Our starting design is a nanobody of 118 residues, modelled against ketohydroxyglutarate aldolase from Amycolatopsis. Every structure and outcome here is a computed prediction, and none has been measured at the bench.

The target sequence is: MAEQRKVIVSIADERLAEIPAVVRALEQAGLTVDSVLEPIGAVTGSIGQAGVAALQDVPGVRDVELQRDAGTR

The starting nanobody is: EVQLVESGGGLVQPGGSLRLSCAASGFTFSEYAMSWVRQAPGKGLEWIGRIDRDGSTEYNPSLQSLVTISRDNSKNTLYLQMNSLRAEDTATYYCARLRYDYGSADYWGQGTTVTVSS

Structure prediction before any mutation:
Amino acid sequence: MAEQRKVIVSIADERLAEIPAVVRALEQAGLTVDSVLEPIGAVTGSIGQAGVAALQDVPGVRDVELQRDAGTR
Amino acid sequence: EVQLVESGGGLVQPGGSLRLSCAASGFTFSEYAMSWVRQAPGKGLEWIGRIDRDGSTEYNPSLQSLVTISRDNSKNTLYLQMNSLRAEDTATYYCARLRYDYGSADYWGQGTTVTVSS
């Protein structure tokens, strides 16, 4: 089993009215969605490490960053 | 560099009140909308509300009666006032910068932890 990574996906400004469609595309790219924070254009979830880079290429994604675990640092 | 530093968390009794602060630096604070988000232990992130550049606010309907967001642009500080706290409000609270009014979040703070327990 590949290592799972928690990520935060920022939605592109021009797609903020279409977040459900972007979420669907993220799921098809392998993201297991945890939370959709529609008011701030953010989607959180997990994906295997090998799939993290591919999320950046999903239409409607502005950026993908790793979510830190609680208590890290 | 952009920095957001939350503070004011701690232990509070049920029914109590607490005000959290988010100190902003590295950008022109008054030009950005801001938001608060929280994460209870073992749960996903929950949006609390946002405040636009002109001070207009919007809240998660489930939290609307418990919280007030404000900002002081002269101090580069975002605030979250919480009242009538209950155990389910135990969480790590984060502030986030929004690209513009109704924009997506682009920077997040480290979080401050609130524990509601007798």

Residues are numbered sequentially along each chain, not by an antibody scheme. The nanobody meets the target mainly through its CDR3 loop and framework. In CDR3, Arg99 and Tyr100 engage the target's Asp13, Ser104 hydrogen bonds to the backbone of target Ile11, and the backbone of Ala105 bonds to target Ser10 and Ile40. That isoleucine also rests against the binder's Leu98, Ala105 and framework Trp108.

Nearby, framework Leu45 lies against target Leu37 and makes a backbone hydrogen bond to target Ser35. Framework Trp47 covers target Pro39, whose backbone accepts a hydrogen bond from Arg50 of CDR2. This design is our first reference, and a mutant that improves on the reference takes its place.

What happens if we change the binder's Leu98 to Ile and Ser104 to Asp? The leucine leans on target Ile40, while the serine bonds to target Ile11 and sits against Gly41. By the model, this mutant is far less likely to bind, and we drop it. It has no reliable placement on the target. One plausible cause is that aspartate cannot donate a hydrogen bond as the serine hydroxyl can, though the isoleucine may contribute.

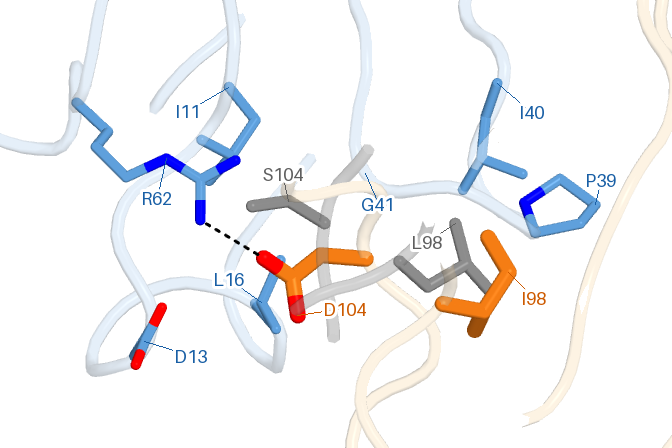
Binder Leu98 to Ile and Ser104 to Asp, with old side chains in gray, new ones in orange, and target residues including Ile11, Ile40 and Gly41 in blue. Dashes in these pictures mark polar contacts in a single prediction; only those that persist from model to model count as bonds in the text.

How about Asp54 to Gly with Tyr100 to Lys? Asp54, in CDR2, has no lasting contact with the target, and Tyr100 both touches and hydrogen bonds to target Asp13. Predicted affinity is higher, so both mutations enter the reference. Lys100 only grazes Asp13, but binder Ser104 now bonds to that aspartate, and framework Val37 and Trp47 gain contact with target Leu37 and Ile40, respectively. A more positive binder may suit this acidic neighborhood, although we cannot credit either mutation alone.

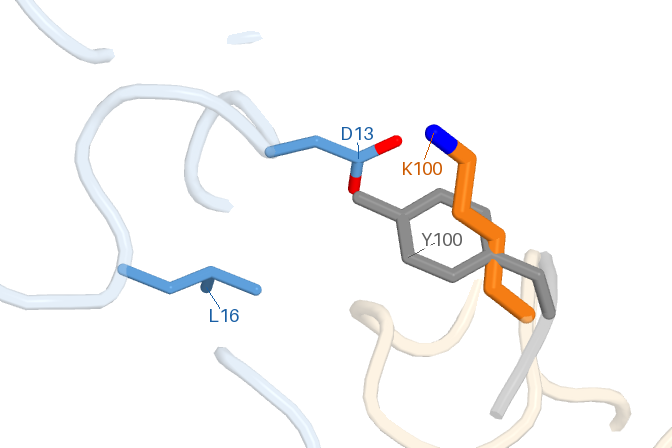
Binder Tyr100 to Lys, beside target Asp13 and Leu16.

What would you expect from Leu98 to Ser and Arg99 to Asp? Leu98 contacts target Ile40, and Arg99 forms a salt bridge with target Asp13 while lying against the similarly charged Arg62. The pair is computed to be unfavorable, and the reference stays. Ser98 scarcely reaches Ile40, Asp99 puts a negative charge near Asp13, and binder Ser104 loses its bond to that residue. Repulsion and thinner hydrophobic packing probably both matter.

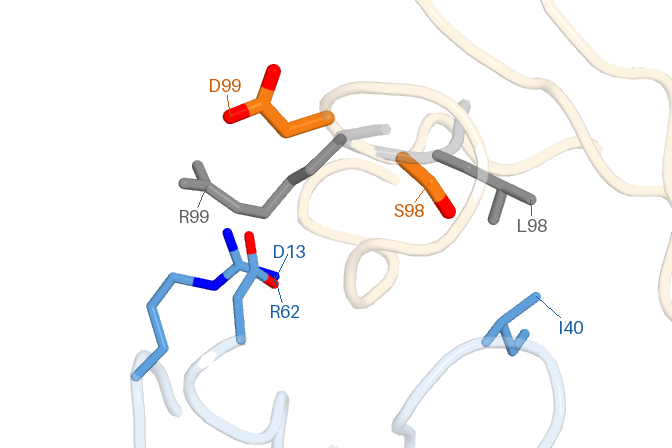
Binder Leu98 to Ser and Arg99 to Asp, with target Asp13, Ile40 and Arg62.

Where do Arg99 to Pro and Ser104 to Glu take us? Both original side chains hold target Asp13, and the serine also holds the Ile11 backbone. Predicted affinity is far lower, and the model settles on no dependable complex. Proline may distort the loop, and glutamate would bring a like charge toward Asp13. Neither is kept.

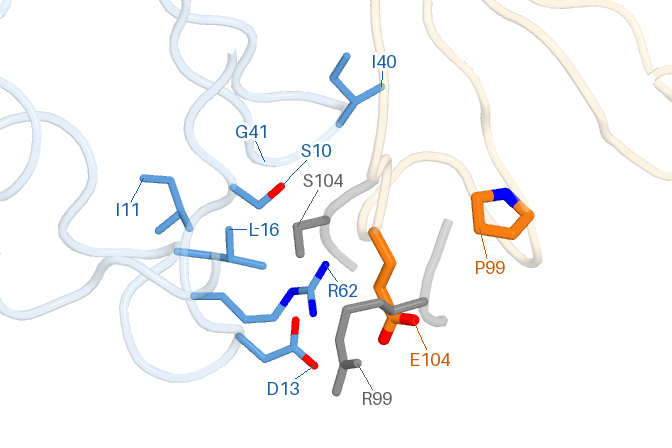
Binder Arg99 to Pro and Ser104 to Glu, near target Ile11, Asp13 and Arg62.

And if we change Lys100 to Gly and Ala105 to Val? The lysine brushes target Asp13, while the alanine bonds to target Ser10 and Ile40 through its backbone. Predicted affinity is about the same, so the reference stands. Gly100 makes no steady contact. Val105 keeps its hold on Ile40 and bonds to target Arg62 in place of Ser10, while the recently gained contacts of binder Val37 and Trp47 disappear. Gains and losses may cancel, and the lysine seems dispensable in this setting.

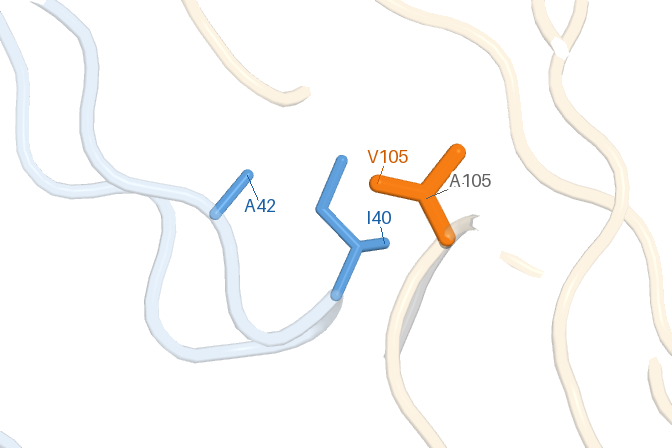
Binder Ala105 to Val, beside target Ile40 and Ala42.

What follows from the binder's Ser35 to Asp, together with Ala105 to Thr? This serine, in CDR1, lightly touches target Ile40, against which Ala105 also rests. The mutations are computed to be strongly unfavorable and are set aside. There is no trustworthy pose to inspect. Since the similarly sized valine is tolerated at position 105, bulk alone is a poor explanation, and charge or polarity beside the hydrophobic Ile40 seems a likelier one.

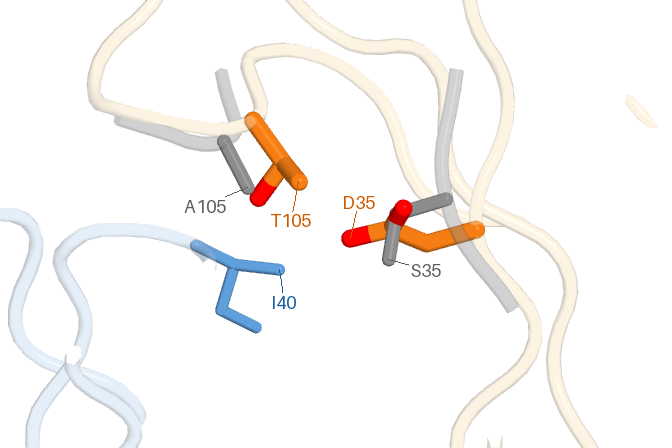
Binder Ser35 to Asp and Ala105 to Thr, with target Ile40.

How does the loop respond to Gly103 to Arg and Ser104 to Ala? The glycine skims target Asp13, Leu16, Pro39 and Ile40, and the serine bonds to Ile11 and Asp13. The model finds this mutant less likely to bind, so we leave it. Arg103 rests on target Leu16 and bonds to the backbone of Glu38, but Ala104 has only glancing contacts, and binder Trp47 leaves target Ile40. The new contacts apparently fail to repay the lost ones.

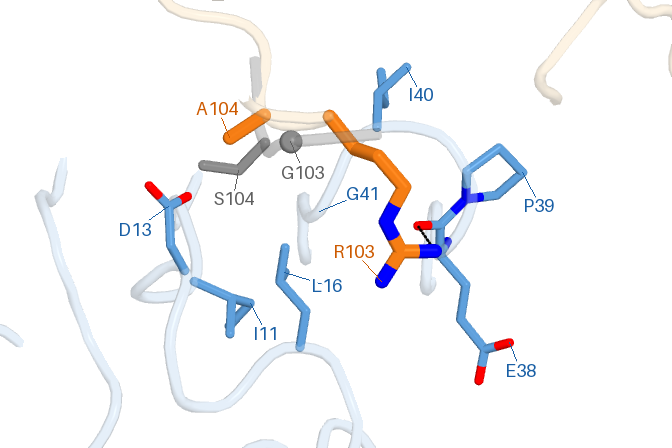
Binder Gly103 to Arg and Ser104 to Ala, among target Ile11, Asp13, Leu16 and Glu38.

What about Ser104 to Met and Ala105 to Trp? These small neighbors supply hydrogen bonds to target Ser10, Ile11, Asp13 and Ile40. Predicted affinity falls far below that of the reference, which we retain. No convincing arrangement emerges. A loop lying so close to the target's backbone probably lacks room for two large side chains.

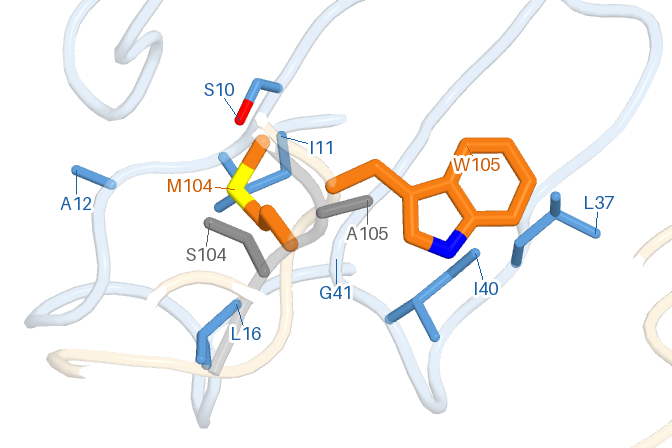
Binder Ser104 to Met and Ala105 to Trp, laid onto the earlier design's pose near target Ser10, Ile11, Leu37 and Ile40.

How would you judge Arg99 to Lys with Ser104 to Gly? The arginine pairs with target Asp13, and the serine links that aspartate to the Ile11 backbone. This mutant is far less likely to bind, by the model, and is discarded. Its position on the target is uncertain. Lysine keeps the charge but lacks arginine's broad hydrogen-bonding group, while glycine removes the hydroxyl and loosens the loop, so either could be responsible.

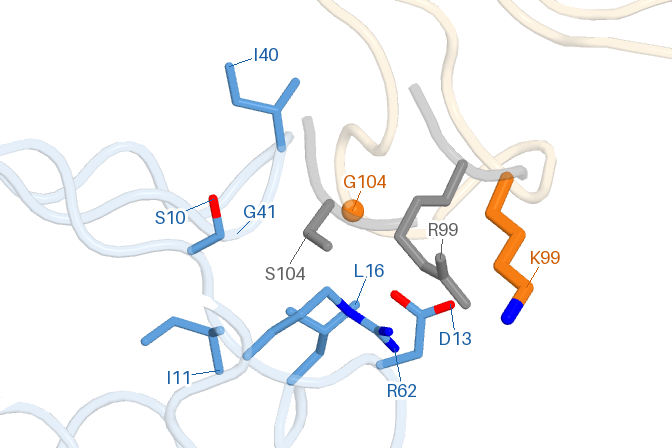
Binder Arg99 to Lys and Ser104 to Gly, with target Ile11, Asp13 and Arg62.

What if Arg99 to Lys comes with binder Ser35 to Val instead? Now we alter the salt bridge to target Asp13 and a faint contact with target Ile40. Predicted affinity is again much lower, leaving the reference unchanged, and the model cannot place the mutant with confidence. The shared lysine hints that positive charge alone is insufficient, but valine might also crowd the space beside Ile40.

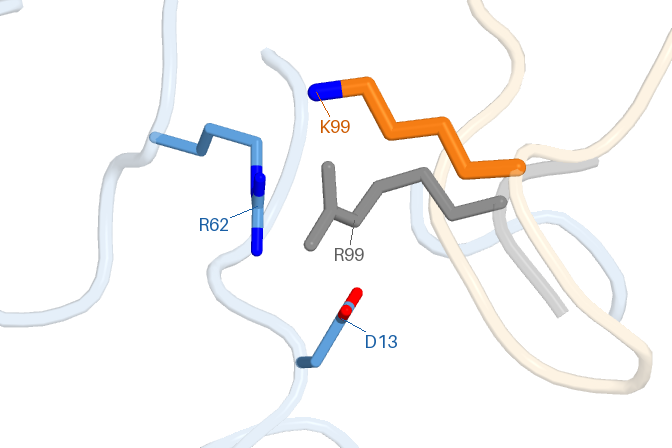
Binder Arg99 to Lys, beside target Asp13 and Arg62.

What do Arg99 to Tyr and Tyr102 to Asn do? Arg99 contacts target Asp13 and Arg62, whereas Tyr102 just reaches target Leu16. Together they are computed to be unfavorable, and we keep neither. Tyr99 lies against Asp13 without a salt bridge, and Asn102 retains the light touch on Leu16. Losing the charge pair is the likeliest cost, even though the repulsion from Arg62 goes too.

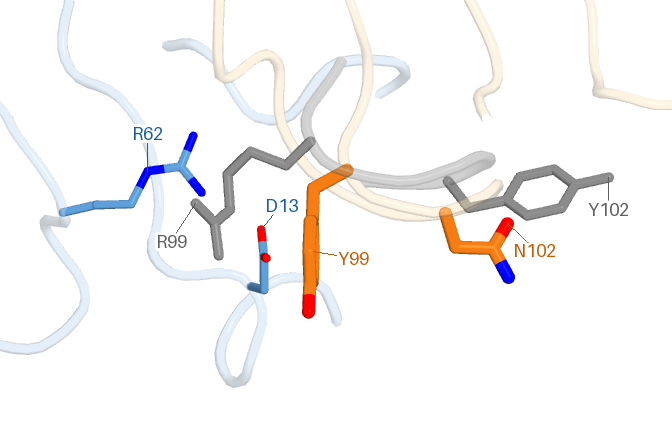
Binder Arg99 to Tyr and Tyr102 to Asn, with target Asp13 and Arg62.

Which way do Arg99 to Asn and Gly103 to Ile move the prediction? We are replacing the partner of target Asp13 and a glycine that passes close to target Asp13, Leu16, Pro39 and Ile40. Binding becomes far less likely in the model, so the reference holds. With no credible pose, we can only infer that neutral asparagine cannot replace the salt bridge, or that branched isoleucine strains the loop.

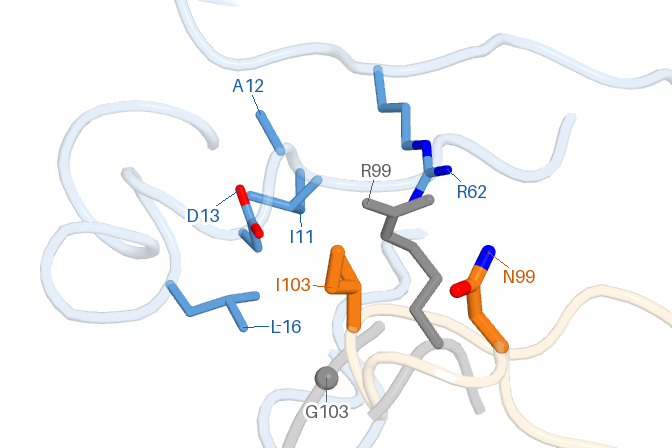
Binder Arg99 to Asn and Gly103 to Ile, near target Asp13, Leu16 and Arg62.

What is your guess for Arg99 to Trp and Ser104 to Asn? In the reference, both residues converge on target Asp13, with the serine also bonded to Ile11. The combination is computed to be very unfavorable and goes no further. The model offers no clear complex. Tryptophan cannot form the salt bridge, and asparagine, though polar, may be too long to reproduce the serine's bonds.

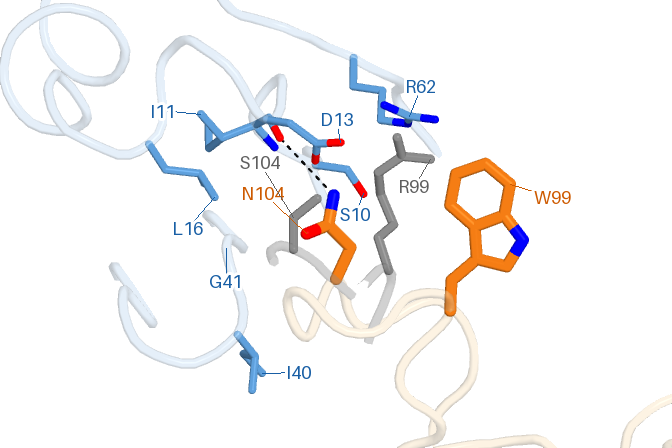
Binder Arg99 to Trp and Ser104 to Asn, with target Ile11, Asp13 and Arg62.

And Arg99 to Trp paired with Tyr102 to Ile? The arginine's salt bridge to target Asp13 is again involved, along with the tyrosine's slight contact with target Leu16. Predicted affinity is lower, and the reference remains. Trp99 finds no steady partner, Ile102 grazes Leu16, and binder Trp47 loses target Ile40. The decline is milder than when Trp99 comes with Asn104, which suggests that replacing Ser104 carries its own cost.

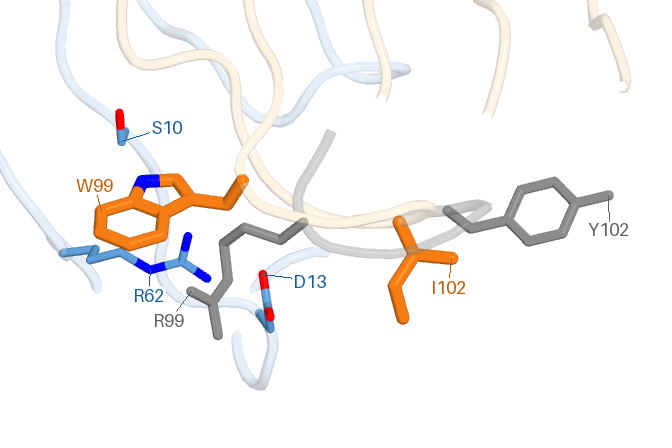
Binder Arg99 to Trp and Tyr102 to Ile, near target Ser10, Asp13 and Arg62.

What comes of binder Ser35 to Gly and Ala105 to Ser? Both original residues meet target Ile40, the serine faintly and the alanine closely. The model makes this mutant much less likely to bind, and we pass over it. It yields no reliable contacts to read. A hydroxyl at position 105 may suit Ile40 poorly, as may threonine's, or glycine may weaken the support beneath the loops.

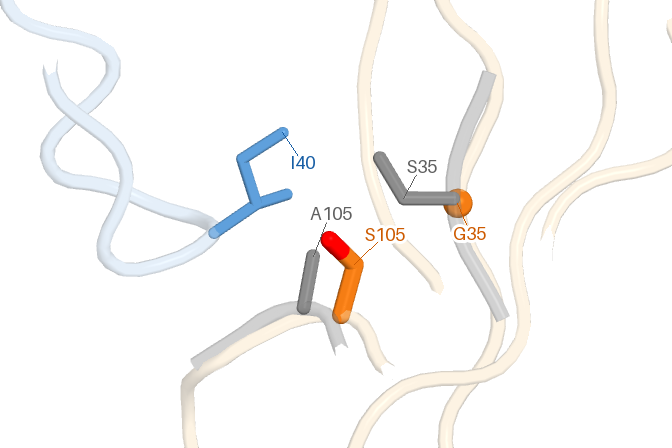
Binder Ser35 to Gly and Ala105 to Ser, beside target Ile40.

What should we expect from Glu31 to Ser and Asp52 to Thr? These binder residues lie in CDR1 and CDR2, and neither has a steady contact with the target. Predicted affinity is far higher, and this mutant becomes the reference. The new residues make no steady contact either, although binder Ala105 gains a backbone hydrogen bond to target Arg62. The contacts do not explain so large a change. Removing two negative charges may ease the approach to an acidic site, or the loops may settle differently.

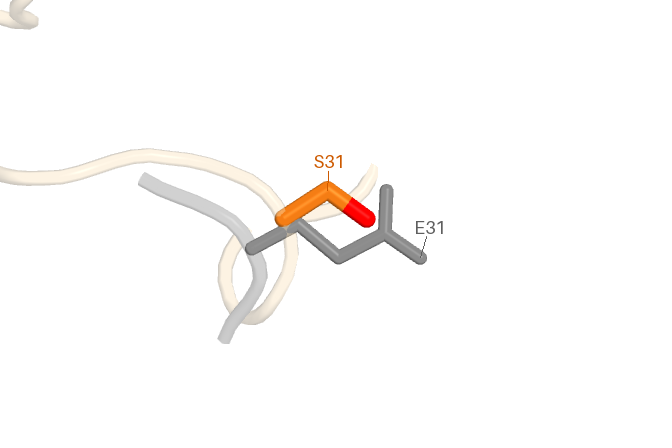
Binder Glu31 to Ser, with no target residue close enough to be drawn.

The best design therefore carries Glu31 to Ser, Asp52 to Thr, Asp54 to Gly and Tyr100 to Lys. By the model, it is far more likely to bind than the starting nanobody, though its interface is predicted with only moderate confidence.

Its sequence is: EVQLVESGGGLVQPGGSLRLSCAASGFTFSSYAMSWVRQAPGKGLEWIGRITRGGSTEYNPSLQSLVTISRDNSKNTLYLQMNSLRAEDTATYYCARLRKDYGSADYWGQGTTVTVSS

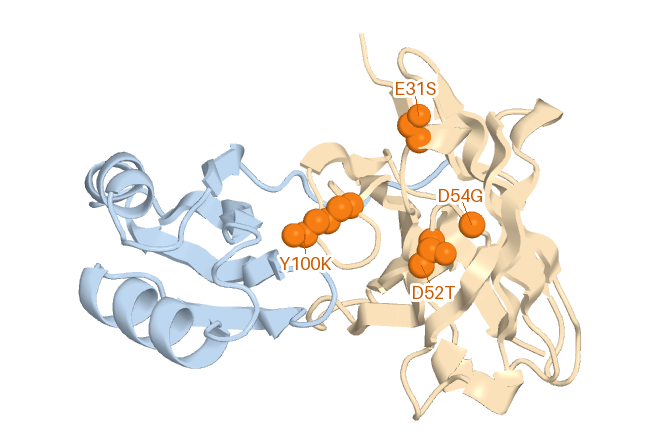
The whole final complex, with the target in pale blue, the binder in pale orange, and side chains that differ from the start as orange spheres.

So what does this target want from a binder? The predictions favor hydrophobic cover for its Leu37, Pro39 and Ile40, supplied by the binder's Val37, Leu45, Trp47, Leu98, Ala105 and Trp108, with Arg50 bonding to the target backbone alongside. Around target Asp13, they favor arginine at binder position 99 for the salt bridge and serine at 104, small enough to fit and able to bond to both Asp13 and the Ile11 backbone. Binder position 105 seems best kept small and nonpolar, with its backbone free to hydrogen bond, while position 100 appears more forgiving.

The predictions also favor fewer acidic residues in the surrounding loops, even where these make no direct contact. They discourage negative charge near target Asp13, polar replacements against target Ile40, and large side chains at binder positions 104 and 105 together. Every mutant that replaces the binder's Ser35, Leu98, Arg99, Tyr102, Gly103 or Ser104 has lower predicted affinity. Because the mutations all come in pairs, each preference is an inference, and the best supported is to preserve Arg99 and Ser104 while reducing negative charge around the interface.